# Designing a minibinder against a Halobacteriales winged helix-turn-helix regulator

A phenylalanine stood at the centre of the modelled binding site, projecting from a helix near the target's C-terminus. Aliphatic side chains extended the surface on either side of it, and a cluster of charged residues formed one rim. The target was a winged helix-turn-helix transcriptional regulator from Halobacteriales, and the binder was a 69-residue miniprotein that met it with two helices. All structures and binding outcomes described here were computed, not measured.

Target sequence: MSETRDRVAAQVRETPGIHFNGLVRALDLAPGQVQYHLGRLRSADSIAEQRLYGRTHYYPPSYDEWERRALALLSRETASDVVAALLDEGTARPSAVAERVGIARSTLEWHLDRLVEQDLVRKERDARNRVTLALARPEETARLLRRATPSLPGRLVDRFTRLIDHLLEE

Starting binder sequence: MSEEERKEAERRRLMRKARQAVKQHREFVRTALKLNGEIDPELTLRAIEQATDYLINALRKIRERIKAL

Folding the sequences together gives this model.
């Protein structure tokens, strides 16, 4: 096993659900090198891959299909922020989630469509027929969120400071 | 609108900003502790400290704006 192939494998272990361009950037390798070593690792059953929403994502082979889909979606900052908000709230109205994350309602709906399609989020209706959001598998999602976003505390601070700055500027 | 009415409206607006800043901080602290508090407690507490310092600075700025009215 070459040192370069070991680096590719280690990066996939450290960031399960990383997509191809993320690997190229993280390793600072030529795309052809990355593709070659991914092929060797895949042939050896040392990694798994799955295509989702136009990107190919890479994983250690121990993740099941739902976990792989979840990790791929959670690798995106906005999707992970939405999920973190729901994990904290338990259930929430879409307007509350959009406000908390600091995004437009249309942006939230774009992410929710994917999160619902892949069974990370459930839309429910309350007694007044209003939509509420909840995590489909909250404990499993929390575990994966921590794996997909190892800098989560720092990202949360950055999001908080941006929201405060915006608030003060208005 | 009279000058006093304008000042009162601005005080109310500034107090709404203060309440929102405190709310955002509360949500941040809950999320950080829930997701990472036992896994990486030093990083989590450091993040909370940074956010708290930022909140204190924001509240000071709001207080100065109220004082200037």
């Amino acid at each position: 096993m070459s040192e370069t192939r070991d680096r590719v494998a280690a990066q996939v272990r450290e960031t399960p659900g990383i997509h191809f361009n993320g690997l190229v950037r993280a390793l600072d390798l030529a795309p052809g090198q990355v593709q070659y070593h991914l092929g060797r690792l895949r042939s050896a059953d040392s990694i798994a891959e799955q295509r989702l929403y136009g990107r190919t994502h890479y994983y250690p082979p121990s993740y099941d299909e739902w976990e792989r889909r979840a990790l791929a979606l959670l690798s995106r900052e906005t999707a992970s922020d939405v999920v973190a908000a729901l994990l904290d709230e338990g259930t929430a109205r879409p307007s509350a989630v959009a406000e908390r994350v600091g995004i437009a309602r249309s942006t939230l709906e774009w992410h929710l469509d994917r999160l619902v399609e892949q069974d990370l989020v459930r839309k429910e209706r309350d007694a007044r027929n209003r939509v509420t959001l909840a995590l489909a598998r909250p404990e499993e999602t929390a575990r994966l969120l921590r794996r997909a976003t190892p800098s989560l505390p720092g990202r949360l601070v950055d999001r908080f400071t941006r929201l405060i700055d915006h608030l003060l500027e208005e | 609108m009279s000058e006093e009415e304008r000042k009162e409206a601005e005080r109310r607006r500034l107090m709404r900003k203060a309440r929102q800043a405190v709310k955002q901080h509360r949500e941040f602290v809950r999320t950080a502790l829930k997701l990472n508090g036992e896994i990486d407690p030093e990083l989590t507490l450091r993040a909370i400290e940074q956010a708290t310092d930022y909140l204190i600075n924001a509240l000071r700025k709001i207080r100065e704006r109220i004082k200037a009215l």

In the starting model, that phenylalanine, target F160, was surrounded by binder Q24, H25 and F28 from helix 1 and A51 from helix 2. Binder L35 rested among target leucines, while binder E27 and R30 faced the charged rim of target D88, E89 and R100.

Each design made one substitution in the baseline, meaning the best binder up to that point. Throughout, residues numbered up to 69 belong to the binder, and those numbered 84 or higher belong to the target.

## 1. Y54→H

Y54→H made predicted binding stronger. On helix 2, the tyrosine had lain against target T161, I164 and D165 and formed a hydrogen bond with D165. Histidine kept that bond and the packing on T161 and I164, and it also reached F160. Elsewhere, binder Q50 gained contact with target V157, while binder L35 lost contact with target L145. The smaller ring probably fitted this helix face better while still offering a polar group to the aspartate. This design became the baseline.

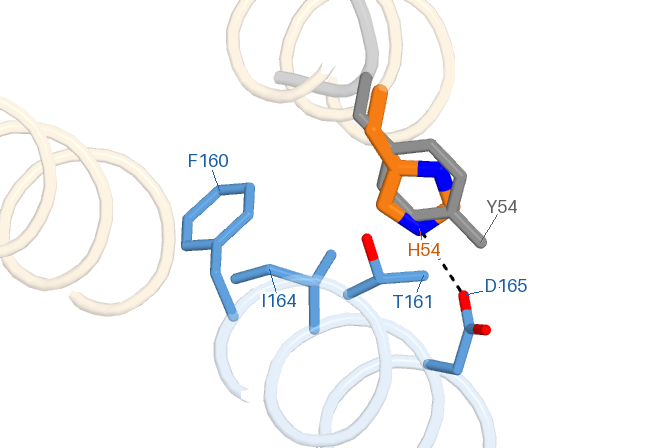
Y54→H, with the old side chain in gray, the new one in orange, and target F160, T161, I164 and D165 in blue. The close-ups each come from a single predicted structure, whose polar contacts are dashed; the discussion ignores those that don't recur across predictions.

## 2. L55→N

With L55→N, the binder was predicted to bind the target less readily. The helix 2 leucine had only grazed target F160. Asparagine packed against it, and binder L35 regained target L145, so the contacts did not explain the loss. Asparagine favors helices less than leucine and is costly to bury, which may have outweighed the added contact. The baseline kept L55.

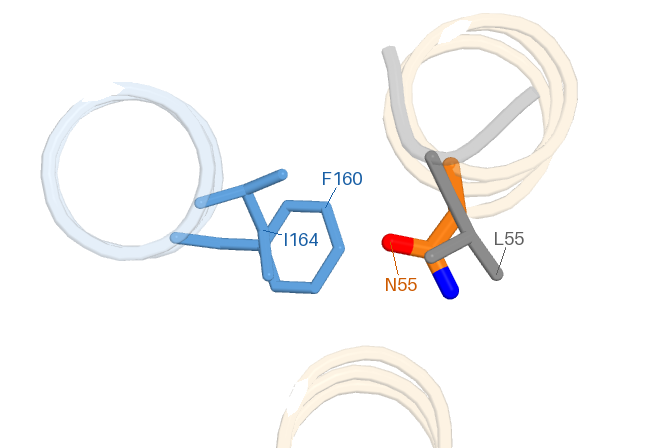
L55→N beside target F160 and I164.

## 3. A58→Y

As modelled, A58→Y was a large loss for binding. The alanine on helix 2 had sat against target L168, whereas the tyrosine variant could not be placed reliably on the target. A likely reading is that the helices approached closely here, leaving room for a methyl group but not for a phenol ring. The substitution was dropped.

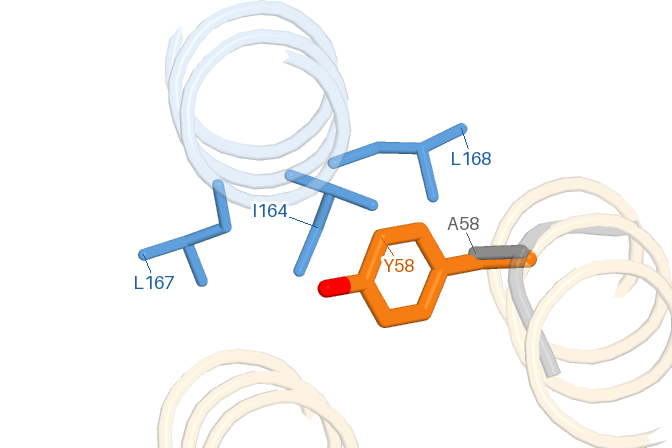
A58→Y with target I164, L167 and L168.

## 4. N57→G

Predicted affinity after N57→G was essentially unaltered. Neither residue made a lasting contact with the target from this helix 2 position. Binder H54 lost its packing on target F160 at no evident cost. Glycine often destabilizes helices, but any such effect did not show in the binding prediction. The baseline retained N57.

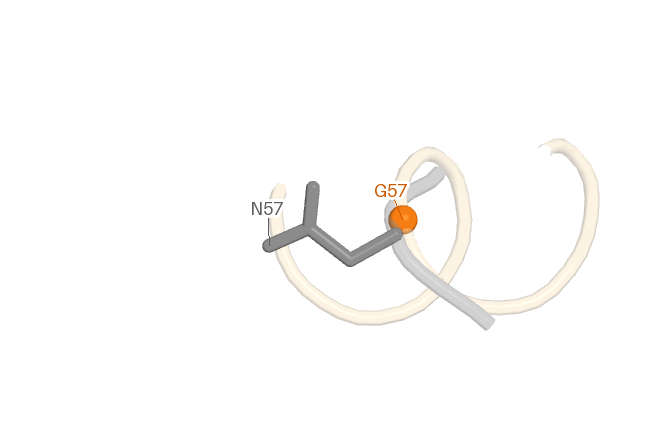
N57→G, with no target residue near enough to be drawn.

## 5. L35→D

Against the baseline, L35→D was predicted to lose heavily on binding. Late in helix 1, the leucine had nestled among target A84, L87 and L152, with its backbone hydrogen-bonded to target R146. The aspartate variant yielded no dependable model of the complex. A carboxylate in this nonpolar hollow would probably have had to shed water while supplying little of the leucine's packing. L35 stayed.

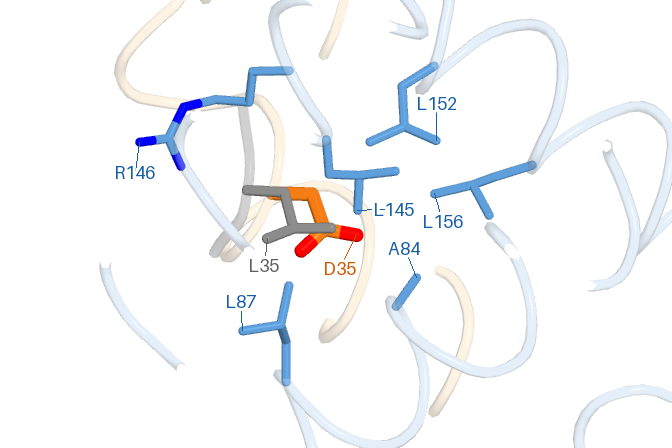
L35→D, overlaid on the earlier design's pose, with target A84, L87, L145, R146, L152 and L156.

## 6. H54→N

Once H54→N was made, the predicted interaction with the target was severely undermined. Histidine had combined packing on target F160, T161 and I164 with a hydrogen bond to D165. With asparagine, the binder's placement became uncertain. Asparagine can also form hydrogen bonds, so the better results for both tyrosine and histidine suggested that this position needed the packing surface of a ring as well. H54 was retained.

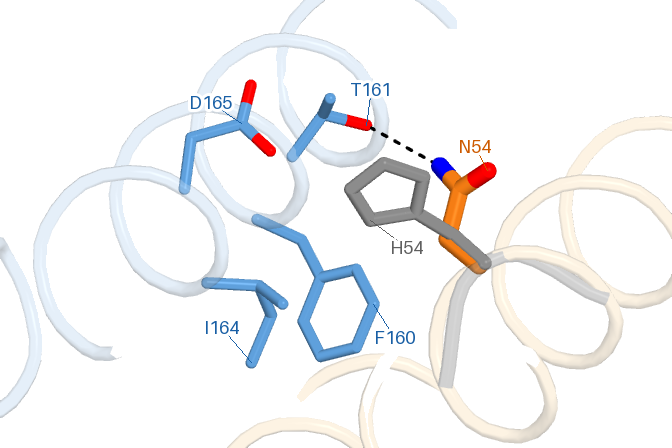
H54→N facing target F160, T161, I164 and D165.

## 7. A32→I

A32→I made computed binding stronger. The alanine on helix 1 had no consistent contact with the target, but isoleucine reached target P153. Nearby, binder T31 gained packing on target L87, and binder L35 on target L145. The rim shifted too: T31 lost its hydrogen bond to target R100, binder R30 no longer lay near that arginine, and binder E27 sat near target D88 instead of E89. The larger hydrophobic side chain plausibly filled space that alanine had left empty. The new baseline carried I32 together with H54.

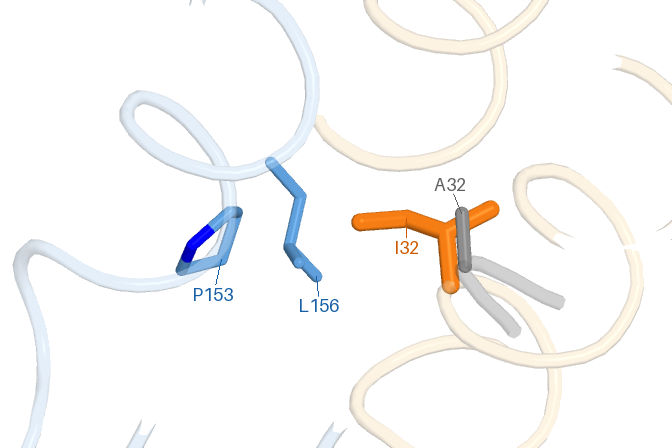
A32→I next to target P153 and L156.

## 8. R65→L

With R65→L, the binder was expected to bind much as before. Near the end of helix 2, the arginine had donated a hydrogen bond to the backbone of target L168. Leucine made no persistent contact in its place, which suggested that this peripheral bond contributed little. The baseline was unchanged.

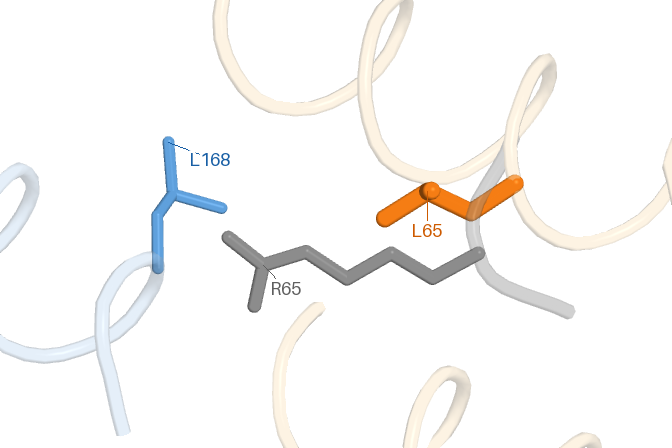
R65→L near target L168.

## 9. R65→I

Judged by the prediction, R65→I was a non-event for binding. Isoleucine likewise gave up the hydrogen bond to the backbone of target L168 and found no other stable partner. Branching apparently mattered little for a side chain that did not engage the target. The substitution was not carried forward.

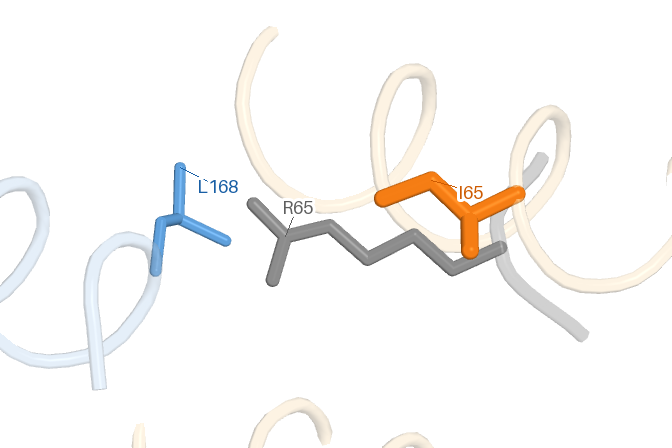
R65→I near target L168.

## 10. T31→M

Predicted affinity after T31→M was badly compromised. The helix 1 threonine had fitted against target A84 and L87. Methionine kept A84 but exchanged L87 for D88 and L156. Meanwhile, binder E27 lost its salt bridge to target R100, and binder L35 lost its packing on target R146 and P153. The longer side chain may have acted as a wedge, making its own contacts at the expense of its neighbors. The baseline kept T31.

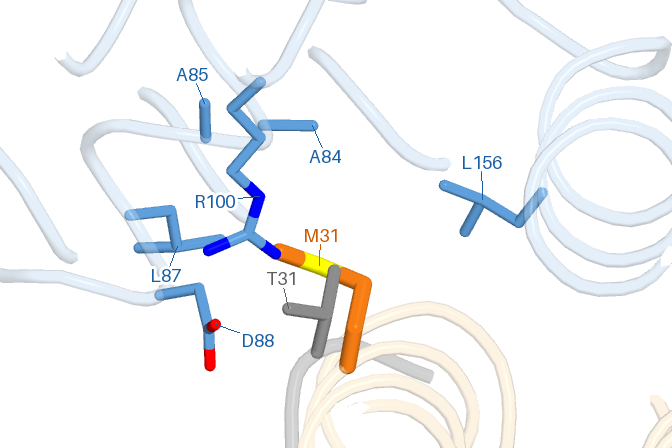
T31→M among target A84, A85, L87, D88, R100 and L156.

## 11. L35→F

Against the baseline, L35→F lost by a wide margin on modelled binding. Leucine had contacted target L145, R146, L152 and P153, and phenylalanine kept all but P153. Binder T31 traded its packing on target L87 for a hydrogen bond to R100, binder E27 came near the like-charged target E89, and the distant binder K17 stopped packing on target L167.

The rigid ring was probably too bulky to seat without disturbing helix 1. Together with the aspartate result, this implied that the hollow selected for shape as well as hydrophobicity. L35 again stayed.

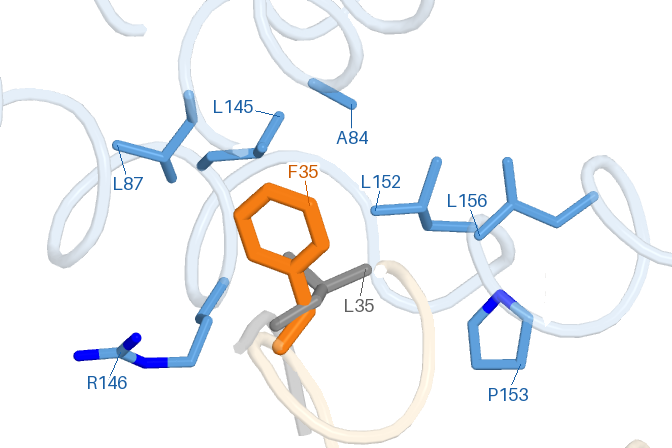
L35→F with target A84, L87, L145, R146, L152, P153 and L156.

## 12. E27→W

Once E27→W was made, the computed interaction with the target was strengthened. The helix 1 glutamate had formed a salt bridge with target R100, but it had also pressed against the negatively charged target D88. Tryptophan instead lay against target E99 and R100. Binder K23 gained a salt bridge to E99, and binder Q24 a hydrogen bond to its backbone.

There were costs: binder T31 lost its packing on target A84 and L87, binder K34 lost a hydrogen bond to the backbone of D88, and binder R30 came close to R100. On balance, a broad neutral ring seemed to suit this mixed-charge rim better than a carboxylate that was both attracted and repelled. W27 joined I32 and H54 in the baseline.

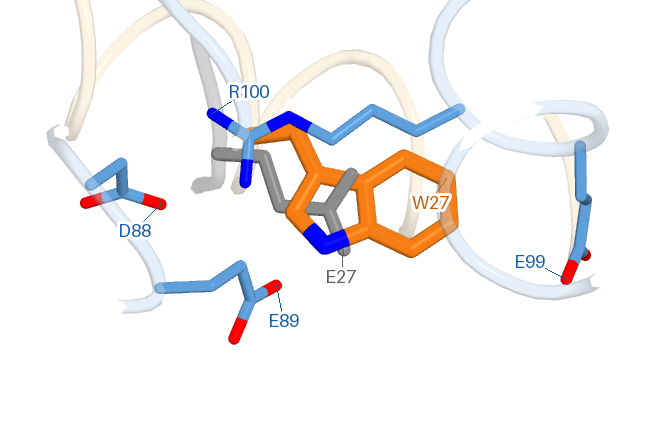
E27→W beside target D88, E89, E99 and R100.

## 13. A21→E

A21→E made predicted binding much weaker. The helix 1 alanine had lightly brushed target F160, I164 and L167. Glutamate packed on I164 and L167, but packing was lost between binder K17 and target L167, binder I32 and target L156, and binder H54 and target F160. Added bulk and charge against this nonpolar face probably unsettled the wider interface. The substitution was discarded.

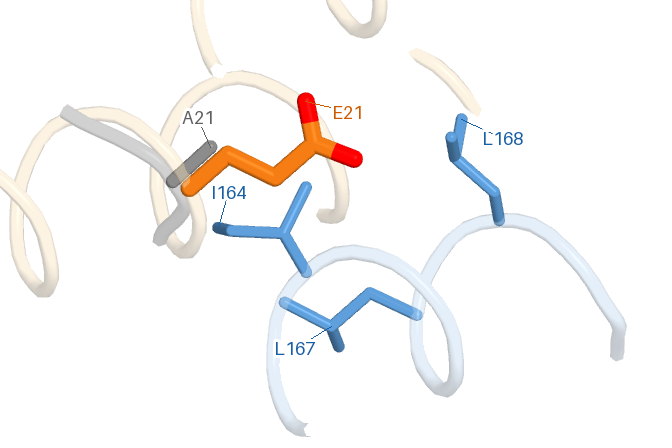
A21→E opposite target I164, L167 and L168.

## 14. R30→K

Carrying R30→K, the binder was predicted to bind less readily. From helix 1, the arginine had formed salt bridges with target D88 and E89. Lysine kept the packing and salt bridge at D88 and avoided the like charge of target R100, but it no longer paired with E89. Arginine's broad guanidinium group appeared better able to span the adjacent carboxylates than lysine's compact amine. R30 remained.

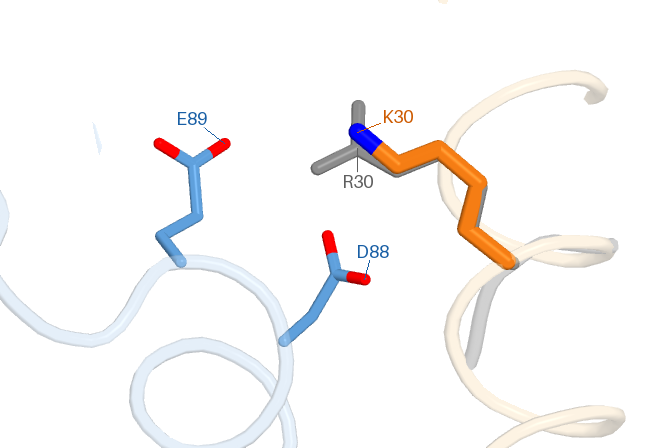
R30→K with target D88 and E89.

## 15. K61→R

In the model, K61→R was a non-event for binding. The helix 2 lysine had only skimmed target L168. Arginine settled against it, while binder L35 lost contact with target L145. These changes may have cancelled out, or both may have been minor. The baseline kept K61.

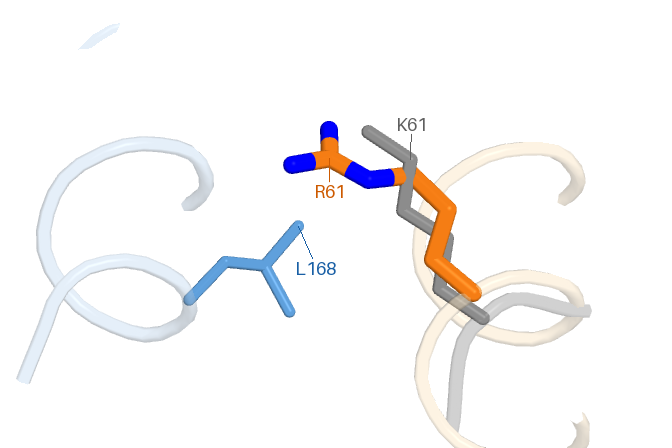
K61→R beside target L168.

## 16. K34→Y

Computed affinity after K34→Y was about the same. Late in helix 1, the lysine had packed on target L87 and hydrogen-bonded to its backbone. Tyrosine kept the packing but lost that bond, and its own backbone bonded to target R146. Either side chain seemed able to cover L87 adequately. The substitution was not adopted.

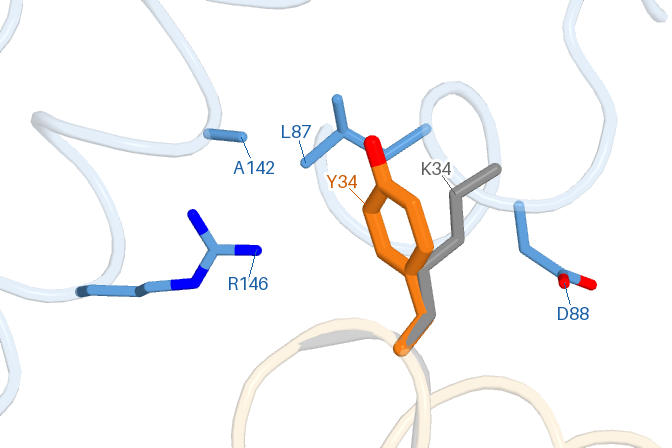
K34→Y with target L87, D88, A142 and R146.

## 17. I39→D

Against the baseline, I39→D was expected to lose on binding. At the end of helix 1, the isoleucine had leaned on target R146. Aspartate kept that contact and added a salt bridge, and binder T31, K34 and L35 gained packing on target A84, D88 and R146, respectively. Farther along the interface, binder R30 moved clear of target R100, but binder K23 and W27 both lost hold of target E99. The new ion pair may have drawn the helix away from more valuable contacts at the rim. I39 was retained.

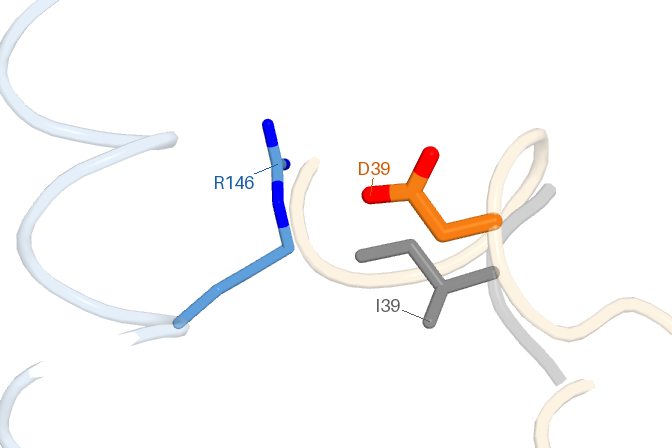
I39→D next to target R146.

## 18. R65→E

Once R65→E was made, the predicted interaction was preserved at about the baseline level. Glutamate lost the hydrogen bond to the backbone of target L168 and made no regular contact of its own. Binder K17 picked up a bond to that backbone and packed on target E170. Tolerance of a charge reversal, as of leucine and isoleucine, suggested that position 65 mattered little to binding. The baseline kept R65.

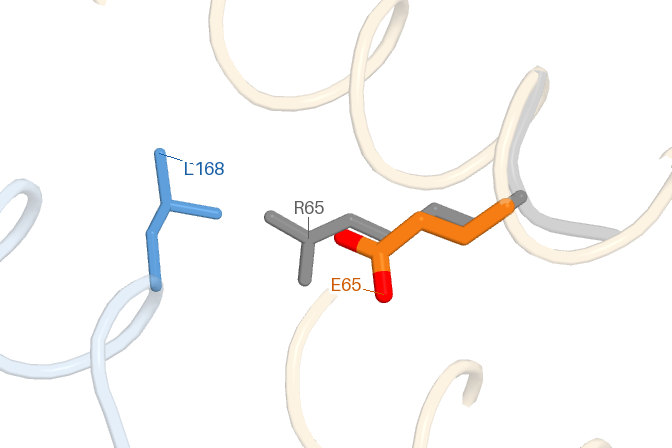
R65→E near target L168.

## The final design

The best design combined Y54→H, A32→I and E27→W. It was predicted to bind far better than the starting binder, and its interface was modelled with confidence.

Final binder sequence: MSEEERKEAERRRLMRKARQAVKQHRWFVRTILKLNGEIDPELTLRAIEQATDHLINALRKIRERIKAL

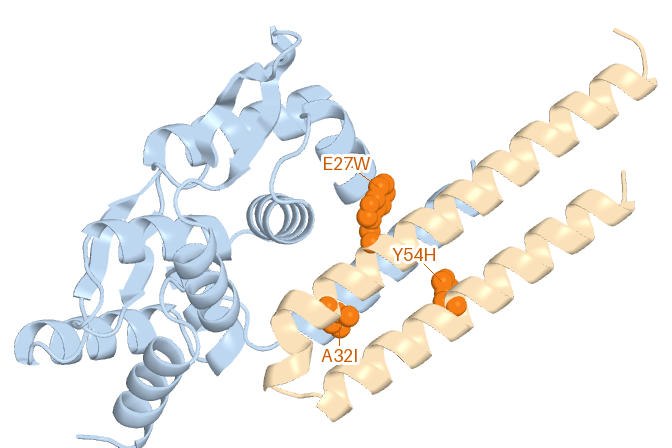
The whole final complex, with the target in pale blue, the binder in pale orange, and the side chains that differ from the start as orange spheres.

## What this target wants from a binder

The predictions favored close, well-sized coverage of the target's nonpolar surface. Binder Q24, H25, F28 and A51 enclosed target F160, although none of them was varied. Position 54 did best with histidine, a compact ring that both packed and bonded to target D165. Position 32 preferred isoleucine to alanine beside target P153 and L156, and position 35 preferred leucine in the hollow by target L145 and L152.

At the charged rim, the predictions favored tryptophan at binder position 27 against target E99 and R100, and arginine at position 30 across target D88 and E89. Binder positions 34, 57, 61 and 65 tolerated the substitutions tried, without benefit.

The predictions argued against added bulk at binder A21, T31, L35 and A58, against acidic residues at 21, 35 and 39, and against asparagine at 54 and 55. A new local contact, even a salt bridge, did not guarantee better predicted binding, so each substitution was best judged by its effect on the whole interface.